Biochemist: The target is FeoA, an iron transport protein from Burkholderiales, or possibly one domain of it. We start from a helical minibinder of 73 residues.

Target sequence: MNGAAAAAISLDQLPSHQWATVLDVSRPDEAEERELVLRLTEIGFVPGEVVRIVASGVPGREPLAVRLGHTTFALRRHEAALVRVLPGAAGHG

Starting binder: QESEEEIRELIDAYLIQFAKALEEGDYEKALNILEKLVRELIKKGASPKFMRRVQKQFEYNKRYFEEWLEEQQ

Predicted starting complex, target first:
Amino acid sequence: MNGAAAAAISLDQLPSHQWATVLDVSRPDEAEERELVLRLTEIGFVPGEVVRIVASGVPGREPLAVRLGHTTFALRRHEAALVRVLPGAAGHG
Amino acid sequence: QESEEEIRELIDAYLIQFAKALEEGDYEKALNILEKLVRELIKKGASPKFMRRVQKQFEYNKRYFEEWLEEQQ
């Protein structure tokens, strides 16, 4: 249940198997990371999309297998950190 | 509609396998699973805009994962 003060977190901080809703992708200082933001957006990390971490590699919790709607792909930890999410989406499944 | 449901079921089945391979640290297996999914999506044939978008997304996913694997070497 969402509280009125629910805080956005970065996707890499989202506990596994917990649903969240994408708020945006952070705008980093570096041009290289700006290109990464464009790629994440093109794949489907856009506001309102529902996400969940479904797996992570070992040992360093990388890559993160992130379900995005009905697609999934692996993200590096620092790339997931660019995606801001609000935990507690009205989850499905 | 029908083909969308079939595509979603196919994708879900492959994503379960992909997630398990990642948890096992078997990244070659994980890459093979993505390659097979891309081939299956192409095999489903010319398709509506939805299908082309899904194919493009998984091609991006495969390329991204290949880059990640190169960095591990």

What is the site like?

Structural biologist: Target strands supply V54, A55, P63, A65, R67 and T71 to L75, bordered by R39, I43 and E79 in helices and H70 and R76 in loops. Binder helices 1 and 3 make most of the contacts. All structures and outcomes here are computed, and none has been checked by experiment.

Biochemist: What comes of mutating the binder from L to E at position 15 and A to V at position 19?

Structural biologist: Predicted affinity rises, and this variant becomes the incumbent. L15 lay against target T71 and T72, whereas E15 forms a salt bridge with R67 and a hydrogen bond to T72. V19 packs against target A55, which alanine only grazed. Either mutation could be responsible.

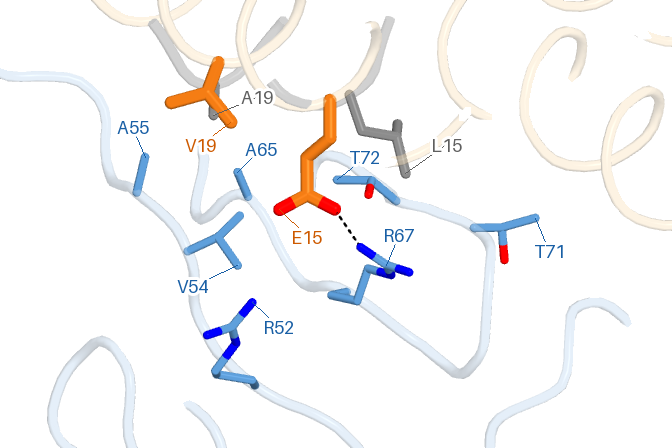
L to E at position 15 and A to V at position 19, with old side chains gray, new ones orange, and target residues, including A55, R67 and T72, blue. Only one of the repeated predictions is pictured each time, with dashes for its possible hydrogen bonds; a bond that most other predictions lack is treated as absent in the text.

Biochemist: How about R to S at position 53, K to P at 56, F to Y at 65 and E to K at 71?

Structural biologist: They are predicted to weaken binding greatly, leaving no reliable pose. Proline may disrupt helix 3, and K71 puts a positive charge where glutamate paired with target R76, but the causes cannot be separated.

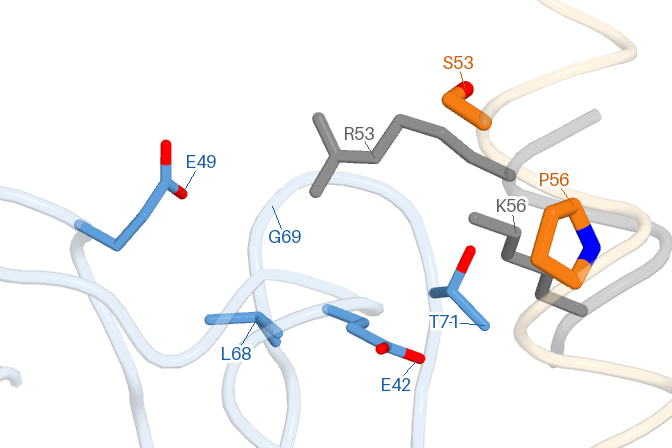
R to S at position 53 and K to P at 56, near target E42, E49 and T71.

Biochemist: And E to I at position 15, E to Q at 23, R to P at 53 and Y to G at 60?

Structural biologist: Predicted affinity falls, and the binder cannot be placed with confidence. Isoleucine cannot keep E15's salt bridge, and glycine lacks the ring that covered target I43, F73 and L75. Proline and glycine may also destabilize the helix.

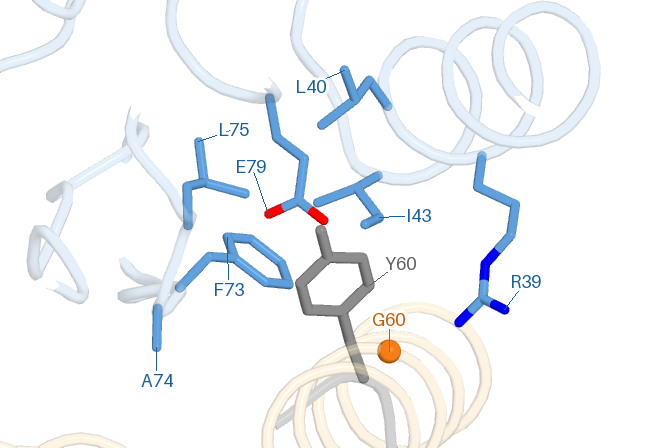
Y to G at position 60, near target I43, F73 and L75.

Biochemist: What does Y to H at position 64 do?

Structural biologist: Predicted binding holds about steady, so the incumbent stays. The smaller ring loses target P63 but keeps A74, L75 and R76, which is apparently enough.

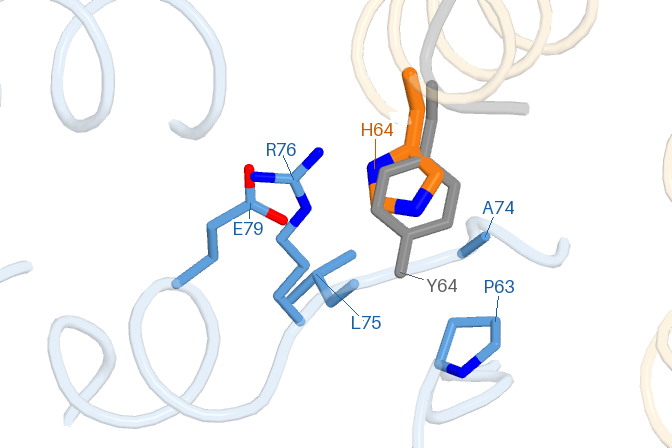
Y to H at position 64, beside target P63, A74, L75 and R76.

Biochemist: What about K to F at position 56?

Structural biologist: There is little change in predicted affinity, and lysine stays. Phenylalanine settles against target E42, I43 and F73, where lysine made little contact. Binder contacts with target A55 and H70 disappear, perhaps cancelling the gain.

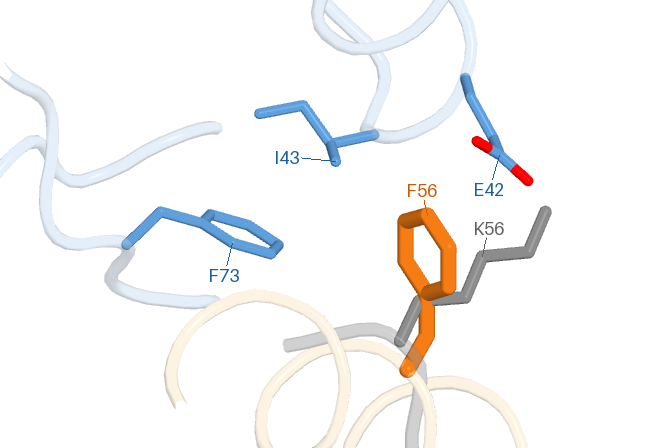
K to F at position 56, beside target E42, I43 and F73.

Biochemist: Suppose we change L to A at position 22?

Structural biologist: That is predicted to diminish binding sharply, and no dependable pose emerges. L22 only brushes target P63 and A65, so its contacts hardly explain this. It may help hold the binder's helices together.

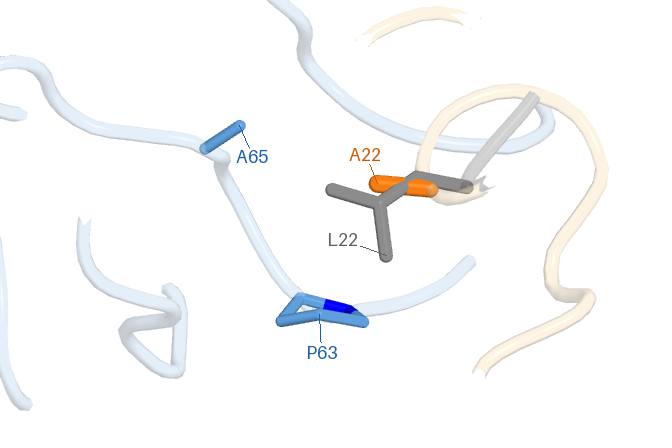
L to A at position 22, near target P63 and A65.

Biochemist: How does R to K at position 53 fare?

Structural biologist: It is predicted to weaken binding, despite keeping the charge. Arginine grazed target E49, L68 and T71, while lysine has no stable partner. Binder Q57 and Y60 also lose hydrogen bonds to target T72 and E79, so the effect may be indirect.

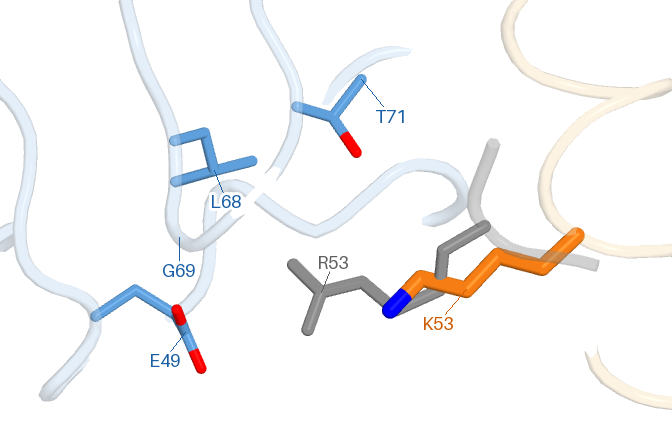
R to K at position 53, near target E49, L68 and T71.

Biochemist: And Y to D at position 60?

Structural biologist: Predicted affinity falls steeply, with no trustworthy pose. Tyrosine covered target I43, F73 and L75 and hydrogen-bonded to E79. A short, charged side chain probably suits neither that hydrophobic patch nor its acidic neighbor.

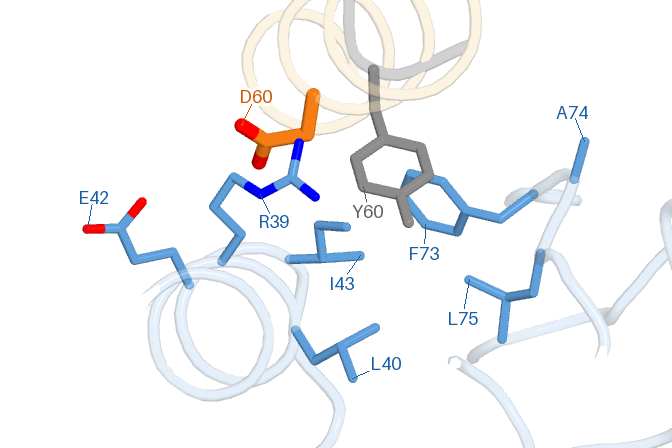
Y to D at position 60, near target I43, F73 and L75.

Biochemist: What happens with Y to F at position 64?

Structural biologist: It is predicted to boost binding greatly, giving a new incumbent. The ring still meets target P63, A74, L75 and R76. Binder Y60 trades its hydrogen bond with target E79 for one to the A74 backbone, and binder L22 and W68 gain packing against target A65 and E62. Plausibly, a fully nonpolar ring seats better here than tyrosine or histidine.

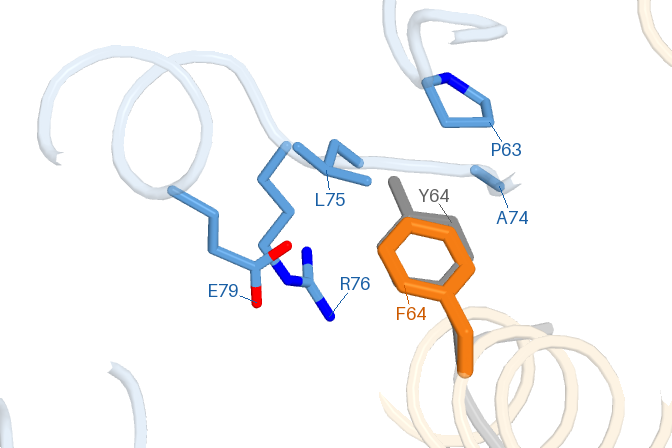
Y to F at position 64, beside target P63, A74, L75 and R76.

Biochemist: How about F to M at position 50?

Structural biologist: Predicted affinity is essentially unchanged, and phenylalanine remains. Methionine gives up the contact with target H70, which therefore seems dispensable.

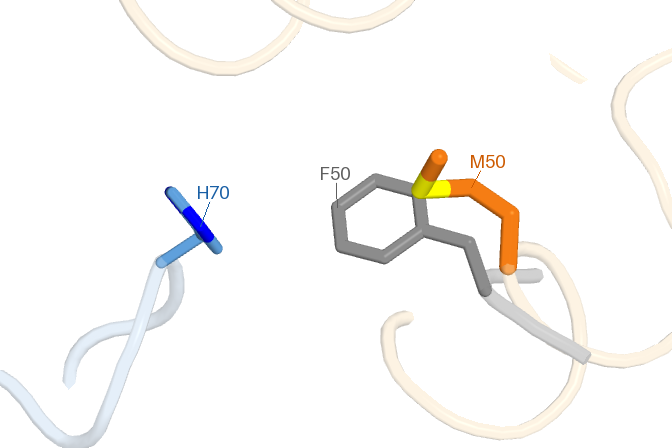
F to M at position 50, near target H70.

Biochemist: And F to A at position 18?

Structural biologist: This mutation is predicted to weaken binding severely. The ring's packing against target T72 goes, as do binder contacts with A65 and H70. F18 may brace the surrounding interface.

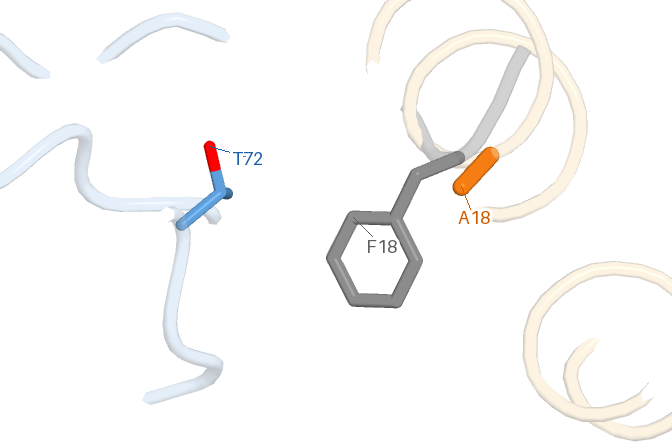
F to A at position 18, near target T72.

Biochemist: What does E to A at position 23 do?

Structural biologist: It leaves predicted binding about level and is not kept. The contact with target A55 is lost, while binder E67 gains a salt bridge with target R39.

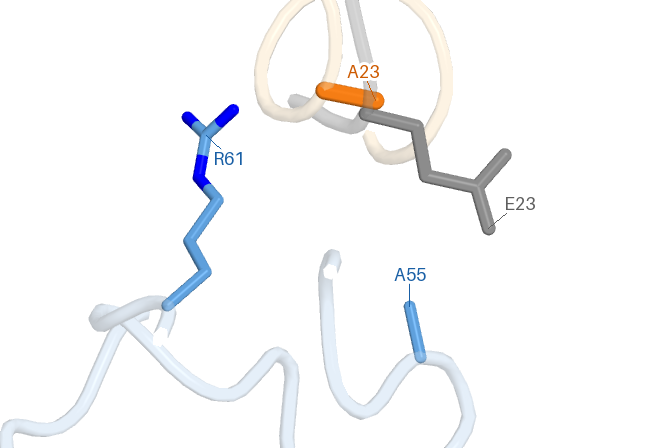
E to A at position 23, near target A55 and R61.

Biochemist: What about F to A at position 65?

Structural biologist: Predicted affinity falls a long way. The ring rested on target A74, and alanine makes no lasting contact. I infer that its bulk fills space between the binder's helices and the target strand.

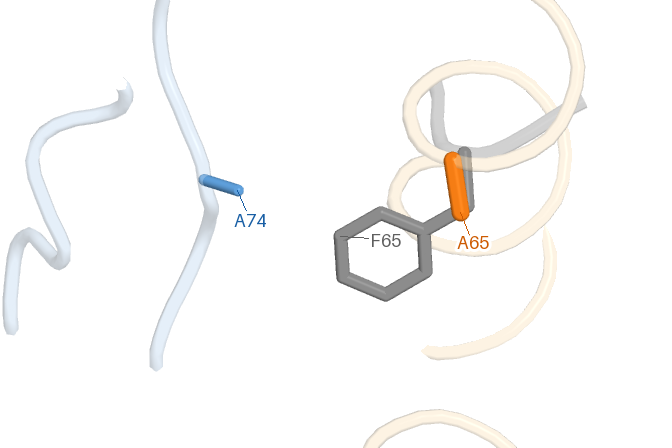
F to A at position 65, near target A74.

Biochemist: Suppose we combine R to E at position 8, D to E at 12, E to A at 23 and E to R at 59?

Structural biologist: The combination is predicted to strengthen binding and becomes the incumbent. E12 keeps the salt bridge to target R67. Binder E15 loses its own, but gains T71 packing and a hydrogen bond to the T72 backbone, while binder V19 also reaches T72. Position 8 leaves target H70, A23 only skims the surface, and position 59 still has no steady partner. A23 alone made little difference, and the rest cannot be credited individually.

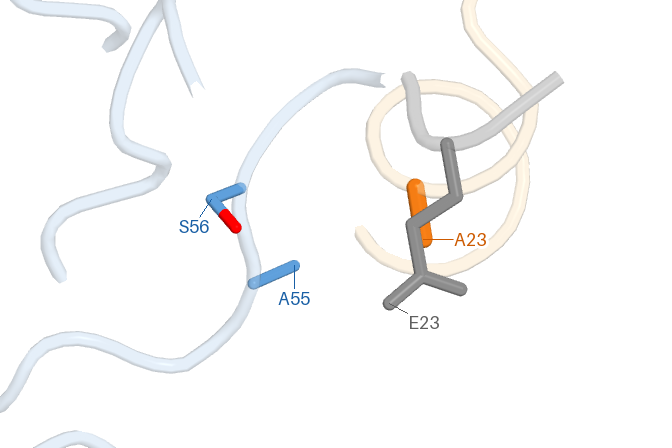
E to A at position 23, near target A55 and S56.

Biochemist: What follows from A to Q at position 23, Q to L at 57, Y to L at 60 and E to L at 71?

Structural biologist: Together they are predicted to diminish binding heavily, and the binder shifts. Q23 gains a hydrogen bond to the target's P63 backbone, but the leucines at 57 and 60 cannot keep those to the T72 and A74 backbone. L60 packs only against target I43, and L71 loses the R76 salt bridge. These losses probably add up.

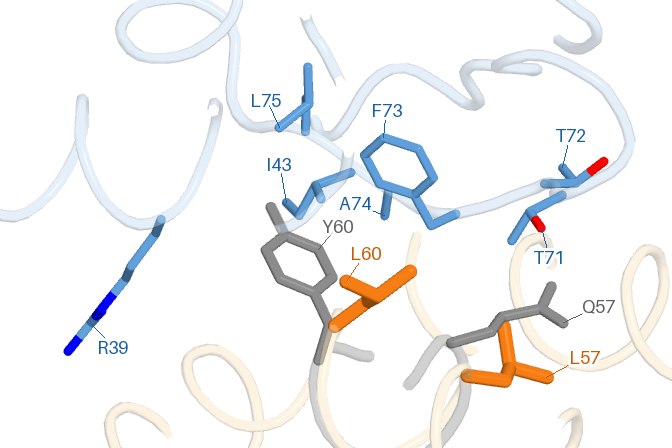
Y to L at position 60 and Q to L at 57, near target I43, T72, F73 and A74.

Biochemist: And E to K at position 12, E to Q at 15, Y to R at 60 and E to D at 71?

Structural biologist: Predicted affinity falls drastically, and no convincing pose remains. K12 would face target R67 with a like charge, and R60 replaces the ring with a positive charge near target R39. Repulsion is plausible, though no mutation is isolated.

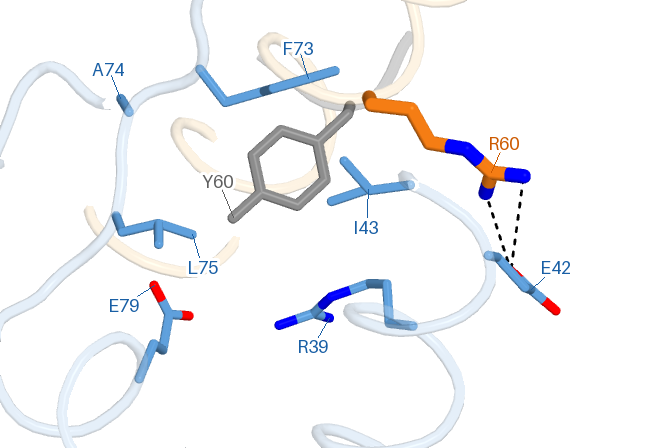
Y to R at position 60, near target R39, I43 and F73.

Biochemist: How does Y to V at position 27 fare?

Structural biologist: Predicted binding barely moves, so tyrosine stays. Valine no longer reaches target P63, suggesting that this contact from helix 2 contributes little.

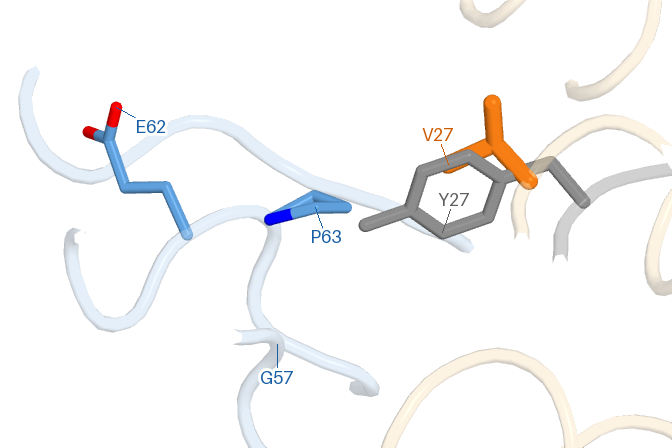
Y to V at position 27, near target G57, E62 and P63.

Biochemist: And A to G at position 23?

Structural biologist: Predicted affinity stays much the same, and the incumbent stands. Both residues merely skim target A55, S56 and V58.

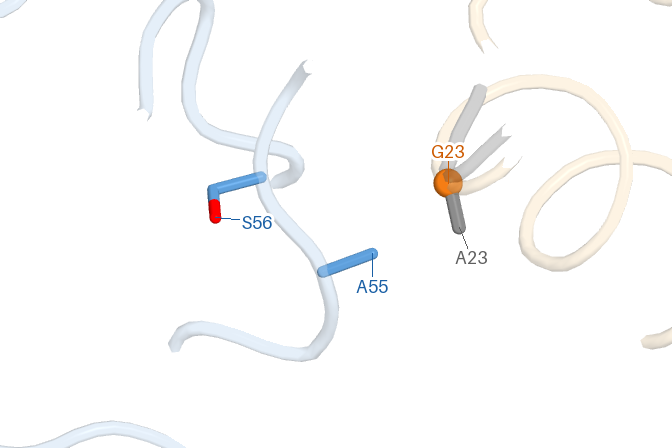
A to G at position 23, near target A55 and S56.

Biochemist: Which design is best overall?

Structural biologist: The one carrying E8, E12, E15, V19, A23, R59 and F64. Its interface is modelled with confidence, and it is predicted to bind far more strongly than the start.

Final binder: QESEEEIEELIEAYEIQFVKALAEGDYEKALNILEKLVRELIKKGASPKFMRRVQKQFRYNKRFFEEWLEEQQ

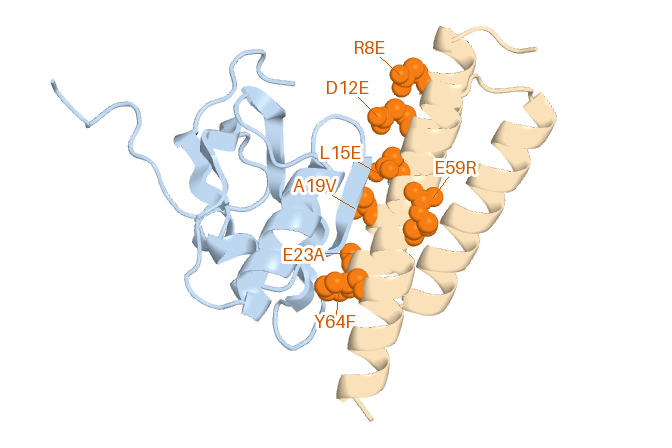
The final complex, with the target pale blue, the binder pale orange and side chains that differ from the start as orange spheres.

Biochemist: So what does this target want from a binder?

Structural biologist: The predictions favor large nonpolar and aromatic side chains along the target's T71 to L75 strand and its surroundings. Binder F64 lies over target P63, A74, L75 and R76, and binder Y60 over I43 and F73, supported by binder F18, L22 and F65. W68 and V19 add packing, though neither is tested alone.

The favored design also uses binder E15, Q57, Y60 and N61 to hydrogen-bond to that strand's backbone, with glutamates at 12 and 71 facing target R67 and R76. Binder positions 23, 27, 50 and 56 tolerate some change.

The predictions argue against alanine at 18, 22 or 65, aspartate at 60 and lysine at 53. Prolines in helix 3 and positive charges opposite the target's arginines also look unfavorable, although that evidence comes only from combined mutations.